Scientist: The target is a bacterial GAF domain-containing protein.

Target sequence: MQVPAFPPDEALRVKTLRELLILDTPPDARFDNLTRAAAAFFRVQIAVVSLIDVNRQWFKSACGLDAKETARDISFCGHAILQDDVFVIEDALLDERFFDNPLVSGEPNIRFYAGAPLKTSNGMNLGTLCLIDKHPGALLDFEIEMLSDMAKLVVQELERPMVEADVVVHV

Starting minibinder: SKYARRILERYEALYKRYEALKADYGDDEDVQHIEDLVEAFELVLKYINEDLGLKFLEGMVNKIEQAVDEMEEKVARELN

Backbone model:
Amino acid sequence: MQVPAFPPDEALRVKTLRELLILDTPPDARFDNLTRAAAAFFRVQIAVVSLIDVNRQWFKSACGLDAKETARDISFCGHAILQDDVFVIEDALLDERFFDNPLVSGEPNIRFYAGAPLKTSNGMNLGTLCLIDKHPGALLDFEIEMLSDMAKLVVQELERPMVEADVVVHV
Amino acid sequence: SKYARRILERYEALYKRYEALKADYGDDEDVQHIEDLVEAFELVLKYINEDLGLKFLEGMVNKIEQAVDEMEEKVARELN
Repeated sequence: MQVPAFPPDEALRVKTLRELLILDTPPDARFDNLTRAAAAFFRVQIAVVSLIDVNRQWFKSACGLDAKETARDISFCGHAILQDDVFVIEDALLDERFFDNPLVSGEPNIRFYAGAPLKTSNGMNLGTLCLIDKHPGALLDFEIEMLSDMAKLVVQELERPMVEADVVVHV
Repeated sequence: SKYARRILERYEALYKRYEALKADYGDDEDVQHIEDLVEAFELVLKYINEDLGLKFLEGMVNKIEQAVDEMEEKVARELN
């Protein structure tokens, strides 16, 4: 199992994440609607908004997965934030970084992963909107564009001022 | 935007076709799948600001169209 490296500017990345005040907040339809839509469209078992804190990956929204968080060291998302492009693993059992990962050998038994980085307005990748399945898979180029486009909607909600978002979403 | 308006026009036409299918075949698994896509489209539409997310919405309309076309073909075969 390969542990994910830290991105450049990790301190600024974590500061950006923590200033959103999103970590450990209760479930929120703004994100659950998006993960549900992604799971339906891409026909995958699991769609997640995953955020990478210092030592954990924390799930703001998880369609098809009951977990709330994992260690960062075992995350696929921890690798995905190291680049700006969608990170795709077509079959985790064939990947030298992941074939012995606990999330592959045990629940949720990941085979397919695709993670679109959640890039903030100041250029920090905080996590991913990701698709997960127990079966090998792939994305066509237009599907990669669609996932990336939807990740921008997730970022829009993450960066939306809390007072305005509370009024619109909770009313 | 002209692009957003075209997406919505396509969706509205598909919604009418979906309603017709639901009226007569609402318990069919394929119609239930179309309903799930329609509900997802309407939820995501609430998040669209300017042109952000329109590629995703267009992809959803294409998927709905494919599912509706296939169900209408299935119905036509059963009637013949």

All structures here are computed, and every statement about binding comes from a prediction, not a measurement.

The first step puts aspartate in place of binder Tyr47, which hydrogen-bonds to target Ala29, Arg30, Asn33 and Gln156 and lies against Leu34 and Glu157. What happens?

Colleague: Computed binding goes up, making this the running best. Asp47 keeps only a hydrogen bond to target Asn33, but binder Asp30, His33 and Leu37 gain contacts around target Ala40 and Arg43. Removing the ring may let the helix settle better.

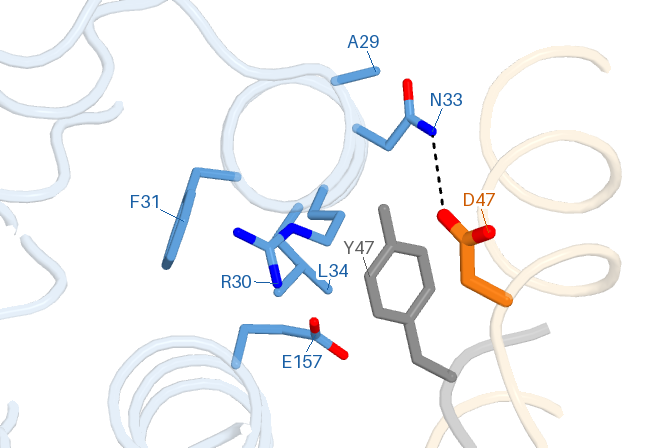
Aspartate in place of Tyr47 near target Arg30 and Asn33, with the old side chain gray, the new one orange and target residues blue. These views use one predicted model apiece and draw its polar contacts as dashes; a bond that most other predictions lack is treated as absent in the text.

Scientist: What about methionine in place of Leu37 and isoleucine in place of Leu43? The former leucine touches target Ala40, the latter Asn33 and Arg36.

Colleague: The pair scores far below the running best and is dropped. Met37 shifts to target Phe41, while Ile43 and binder Glu39 both lose target Arg36. That loss may matter, though neither replacement is isolated.

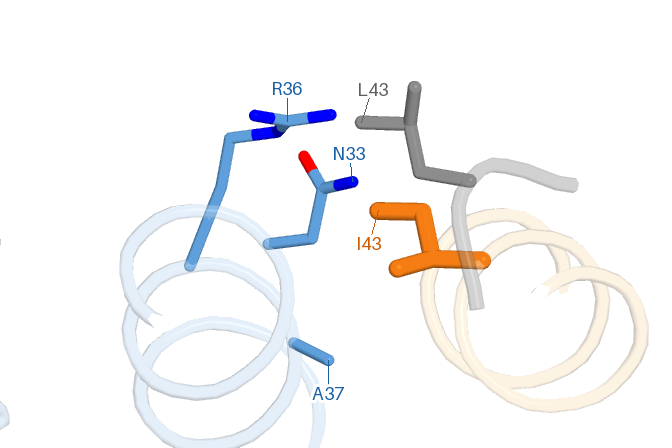
Isoleucine in place of Leu43, beside target Asn33 and Arg36.

Scientist: And phenylalanine in place of Leu37, against target Ala40, with asparagine in place of Glu50, a loop residue hydrogen-bonded to target Gln156?

Colleague: Computed binding goes down, so neither stays. Asn50 keeps the bond, but Phe37 moves to target Phe41, and binder Asp30 and His33 lose their earlier polar links. The ring may displace this end of the helix.

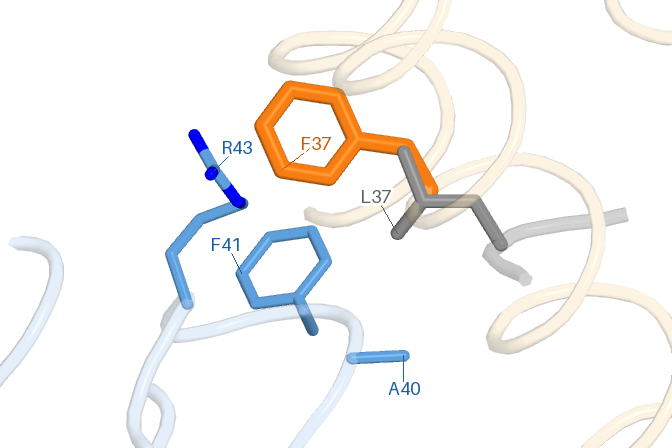
Phenylalanine in place of Leu37, near target Ala40, Phe41 and Arg43.

Scientist: Next come tyrosine in place of Phe56 and arginine in place of Lys63. Phe56 sits among target Ala37, Met146, Met150 and Leu153, and Lys63 rests on target Phe41.

Colleague: Together they are predicted to be harmful and are set aside. Arg63 adds a hydrogen bond to the backbone of target Phe41, while Tyr56 loses target Ala37. A hydroxyl may suit that greasy patch poorly.

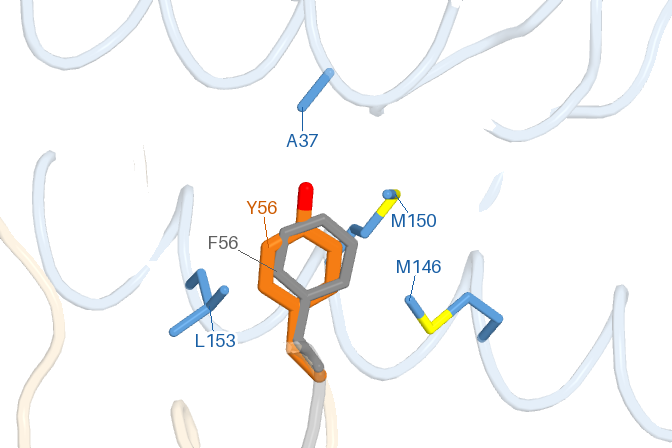
Tyrosine in place of Phe56, among target Ala37, Met146, Met150 and Leu153.

Scientist: How about tryptophan in place of His33 and asparagine in place of Val44? His33 bonds to the backbone of target Ala40 and leans on Arg43, while Val44 only grazes target Asn33 and Ala37.

Colleague: Computed binding goes up sharply, and both join the running best. Trp33 keeps histidine's contacts, and Asn44 hydrogen-bonds to the backbone of target Asn33. Binder Phe56 also reaches target Leu34, and binder Met60 reaches target Phe41. A broader ring and a new polar anchor could both contribute, but their shares cannot be separated.

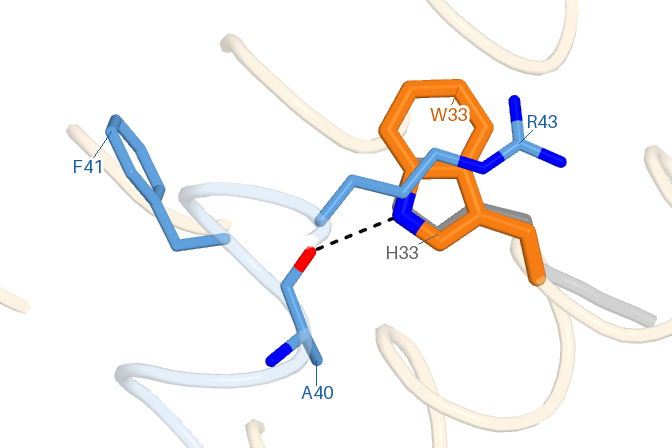
Tryptophan in place of His33, beside target Ala40 and Arg43.

Scientist: Then glutamate in place of that Trp33, with tryptophan in place of Glu39, which forms a salt bridge with target Arg36?

Colleague: That scores below the running best, which stands. Glu33 pairs with target Arg43, but binder Asp30 loses its own bridge there, and the bond to target Ala40 goes. Trp39 hardly reaches target Arg36. The new charge pair probably cannot repay those losses.

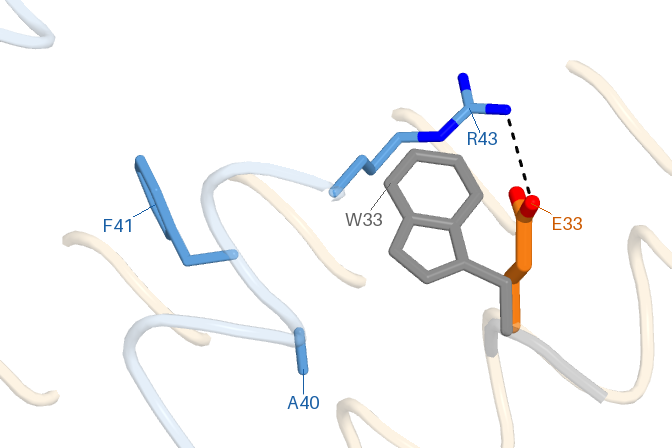
Glutamate in place of Trp33, near target Ala40 and Arg43.

Scientist: Binder Gly59 just brushes target Phe41 and Met146. What does leucine in its place do?

Colleague: Computed binding goes down, so glycine stays. Leu59 touches target Met146, but binder Lys55, Phe56 and Met60 each give up a contact. The added bulk may nudge their helix away.

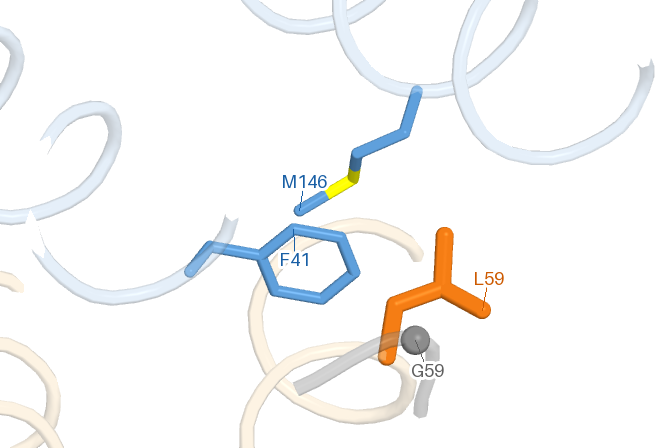
Leucine in place of Gly59, beside target Phe41 and Met146.

Scientist: And phenylalanine in place of the same Gly59, with isoleucine in place of Lys63, which lies on target Phe41?

Colleague: This step is predicted to be very harmful and is not kept. Phe59 meets target Phe41, Phe42, Phe142 and Met146, and Ile63 still touches Phe41. Yet binder Phe56 and Met60 both lose target Ala37, suggesting that the new contacts disturb the existing fit.

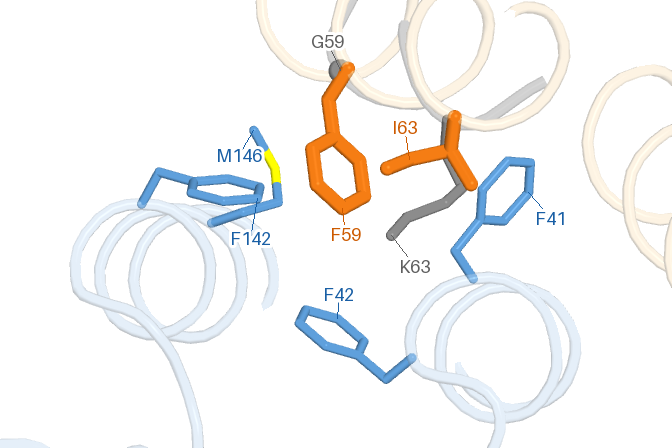
Phenylalanine in place of Gly59 and isoleucine in place of Lys63, near target Phe41, Phe42, Phe142 and Met146.

Scientist: What of methionine in place of Phe56, now touching target Leu34, Ala37, Met146, Met150 and Leu153?

Colleague: It scores about level with the running best, which keeps phenylalanine. Met56 holds all those partners except Ala37, so a flexible hydrophobic chain seems an adequate substitute.

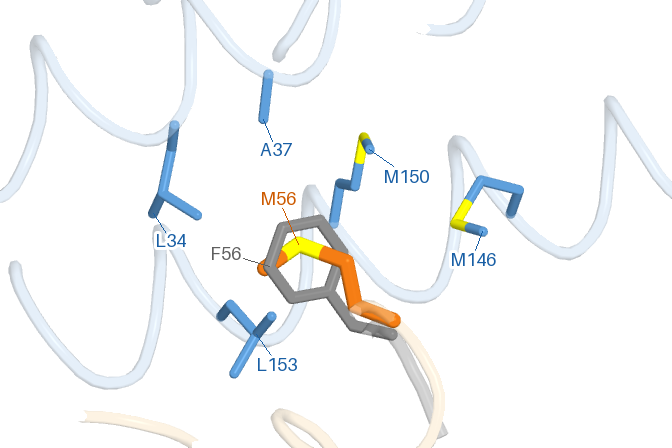
Methionine in place of Phe56, among target Leu34, Met146, Met150 and Leu153.

Scientist: Binder Lys46 pairs with target Glu157 but sits near target Arg160. What about asparagine in its place?

Colleague: Computed binding hardly moves, and lysine stays. Asn46 makes no lasting target contact. Losing an attraction and a repulsion together may roughly cancel.

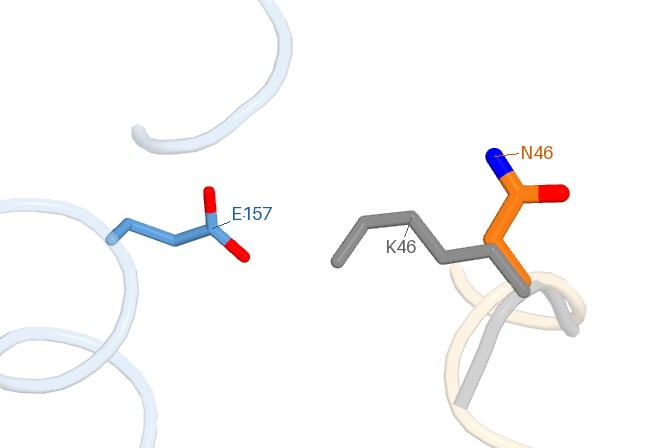
Asparagine in place of Lys46, near target Glu157.

Scientist: Suppose tyrosine in place of Phe56 comes alone, in that hydrophobic patch around target Leu34 and Met150?

Colleague: It scores below the running best and is dropped. Tyr56 loses target Leu34 and keeps the other partners. Since methionine is tolerated, the likely cost is burying a polar hydroxyl.

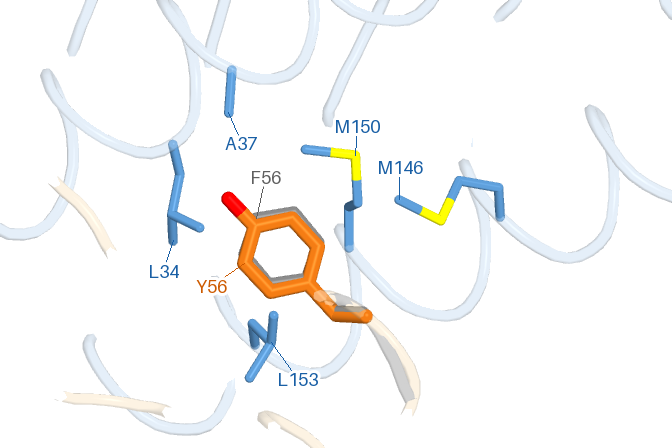
Tyrosine in place of Phe56, among target Leu34, Ala37, Met146 and Met150.

Scientist: What about lysine in place of Glu39, the salt-bridge partner of target Arg36?

Colleague: The reversal is predicted to be harmless, though it is not carried forward. Lys39 now puts a positive charge near that arginine. The contacts don't explain this tolerance, but water may screen the charges.

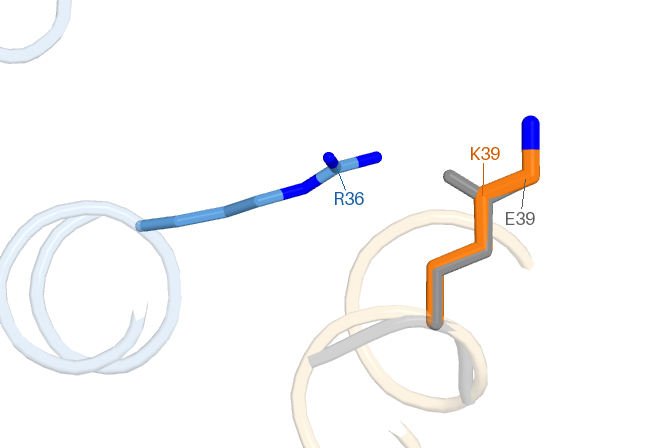
Lysine in place of Glu39, beside target Arg36.

Scientist: Now take glutamate in place of Asp30, which pairs with target Arg43, and aspartate in place of Leu43, which contacts target Asn33 and Arg36.

Colleague: Computed binding is about the same, so the running best stands. Glu30 keeps its bridge. Asp43 holds target Asn33 and bridges to Arg36 as binder Glu39 lets go, probably an even trade.

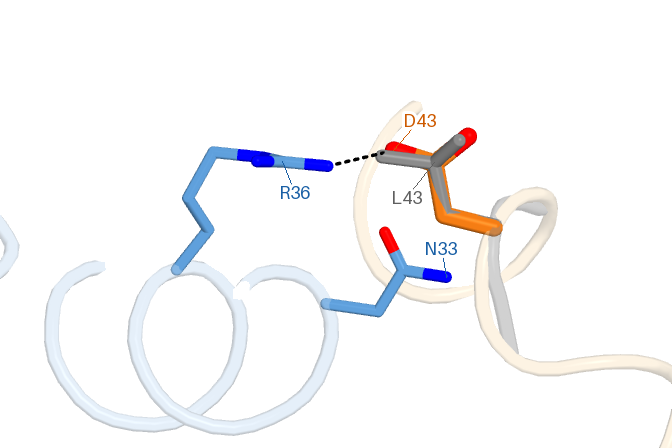
Aspartate in place of Leu43, beside target Asn33 and Arg36.

Scientist: And isoleucine in place of Asn44, which hydrogen-bonds to the backbone of target Asn33?

Colleague: Computed binding goes down steeply, and asparagine stays. Ile44 touches target Asn33, Leu34 and Ala37, but its side chain cannot hydrogen-bond. The backbone of binder Leu43 also loses its bond to target Asn33. Nonpolar contact apparently cannot replace these links.

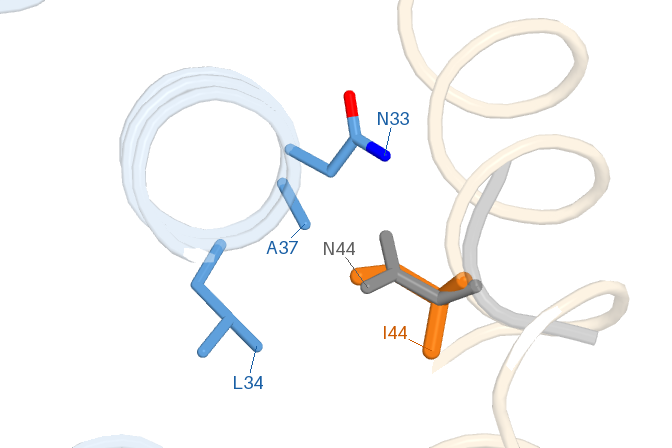
Isoleucine in place of Asn44, near target Asn33, Leu34 and Ala37.

Scientist: What does glutamate in place of Asp30 do alone, at the salt bridge with target Arg43?

Colleague: It scores much like the running best and is not adopted. The bridge persists, so either chain length seems to serve.

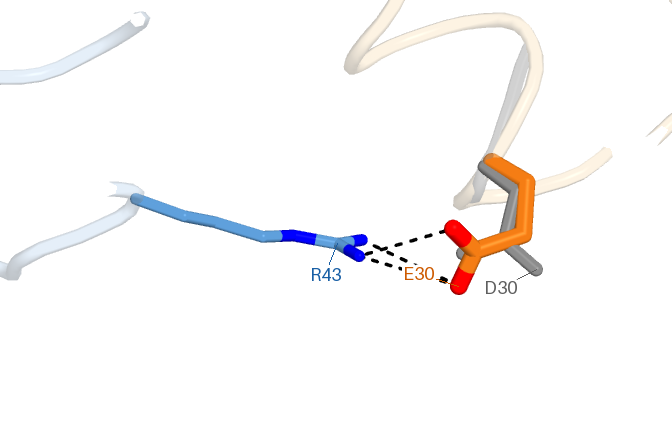
Glutamate in place of Asp30, beside target Arg43.

Scientist: How about tryptophan in place of Asn44, the partner of target Asn33?

Colleague: That is predicted to be very harmful and is dropped. Trp44 leaves target Asn33 for Leu34, Ala37 and Leu153. Binder Leu43 again loses its backbone bond, and binder Leu52 and Lys55 no longer rest against target Asp149. Lost hydrogen bonds are the likely cause, perhaps with crowding.

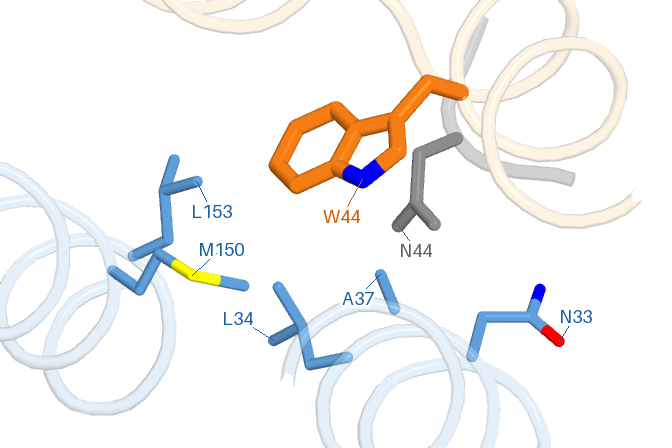
Tryptophan in place of Asn44, near target Asn33, Leu34, Ala37 and Leu153.

Scientist: Which design is best overall?

Colleague: The one with aspartate in place of Tyr47, tryptophan in place of His33 and asparagine in place of Val44. Its computed binding is far above the start's, and its interface is predicted with confidence.

Its sequence: SKYARRILERYEALYKRYEALKADYGDDEDVQWIEDLVEAFELNLKDINEDLGLKFLEGMVNKIEQAVDEMEEKVARELN

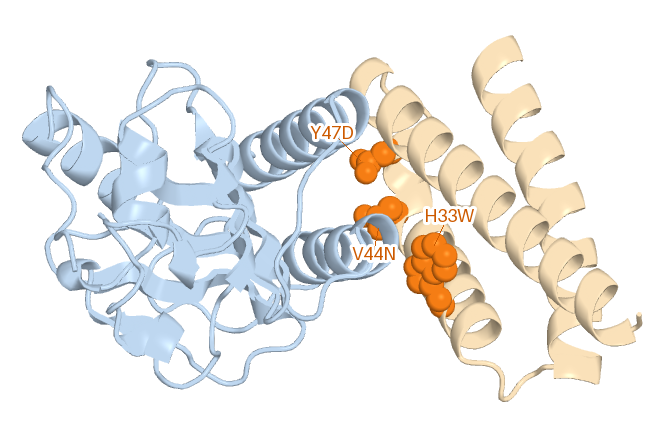
The whole complex, with the target pale blue, the binder pale orange and the side chains that differ from the start as orange spheres.

Scientist: So what does this target want from a binder?

Colleague: On the binder's second helix, the predictions favor a compact hydrogen-bonding residue at 44, with asparagine meeting the backbone of target Asn33. Alongside it they favor tryptophan at 33, against target Ala40 and Arg43, although that replacement never appears alone. Aspartate is preferred to tyrosine at 47, and either acidic residue at 30 can pair with target Arg43. The charges at binder positions 39 and 46 seem to matter little.

On the third helix, they favor phenylalanine or methionine at 56, facing target Leu34, Met146, Met150 and Leu153, with binder Leu52 and Met60 extending the contact and glycine at 59. They disfavor a hydroxyl at 56, large side chains at 59, hydrophobic replacements at 44 and, less certainly, replacing Leu37, which changes only in paired steps.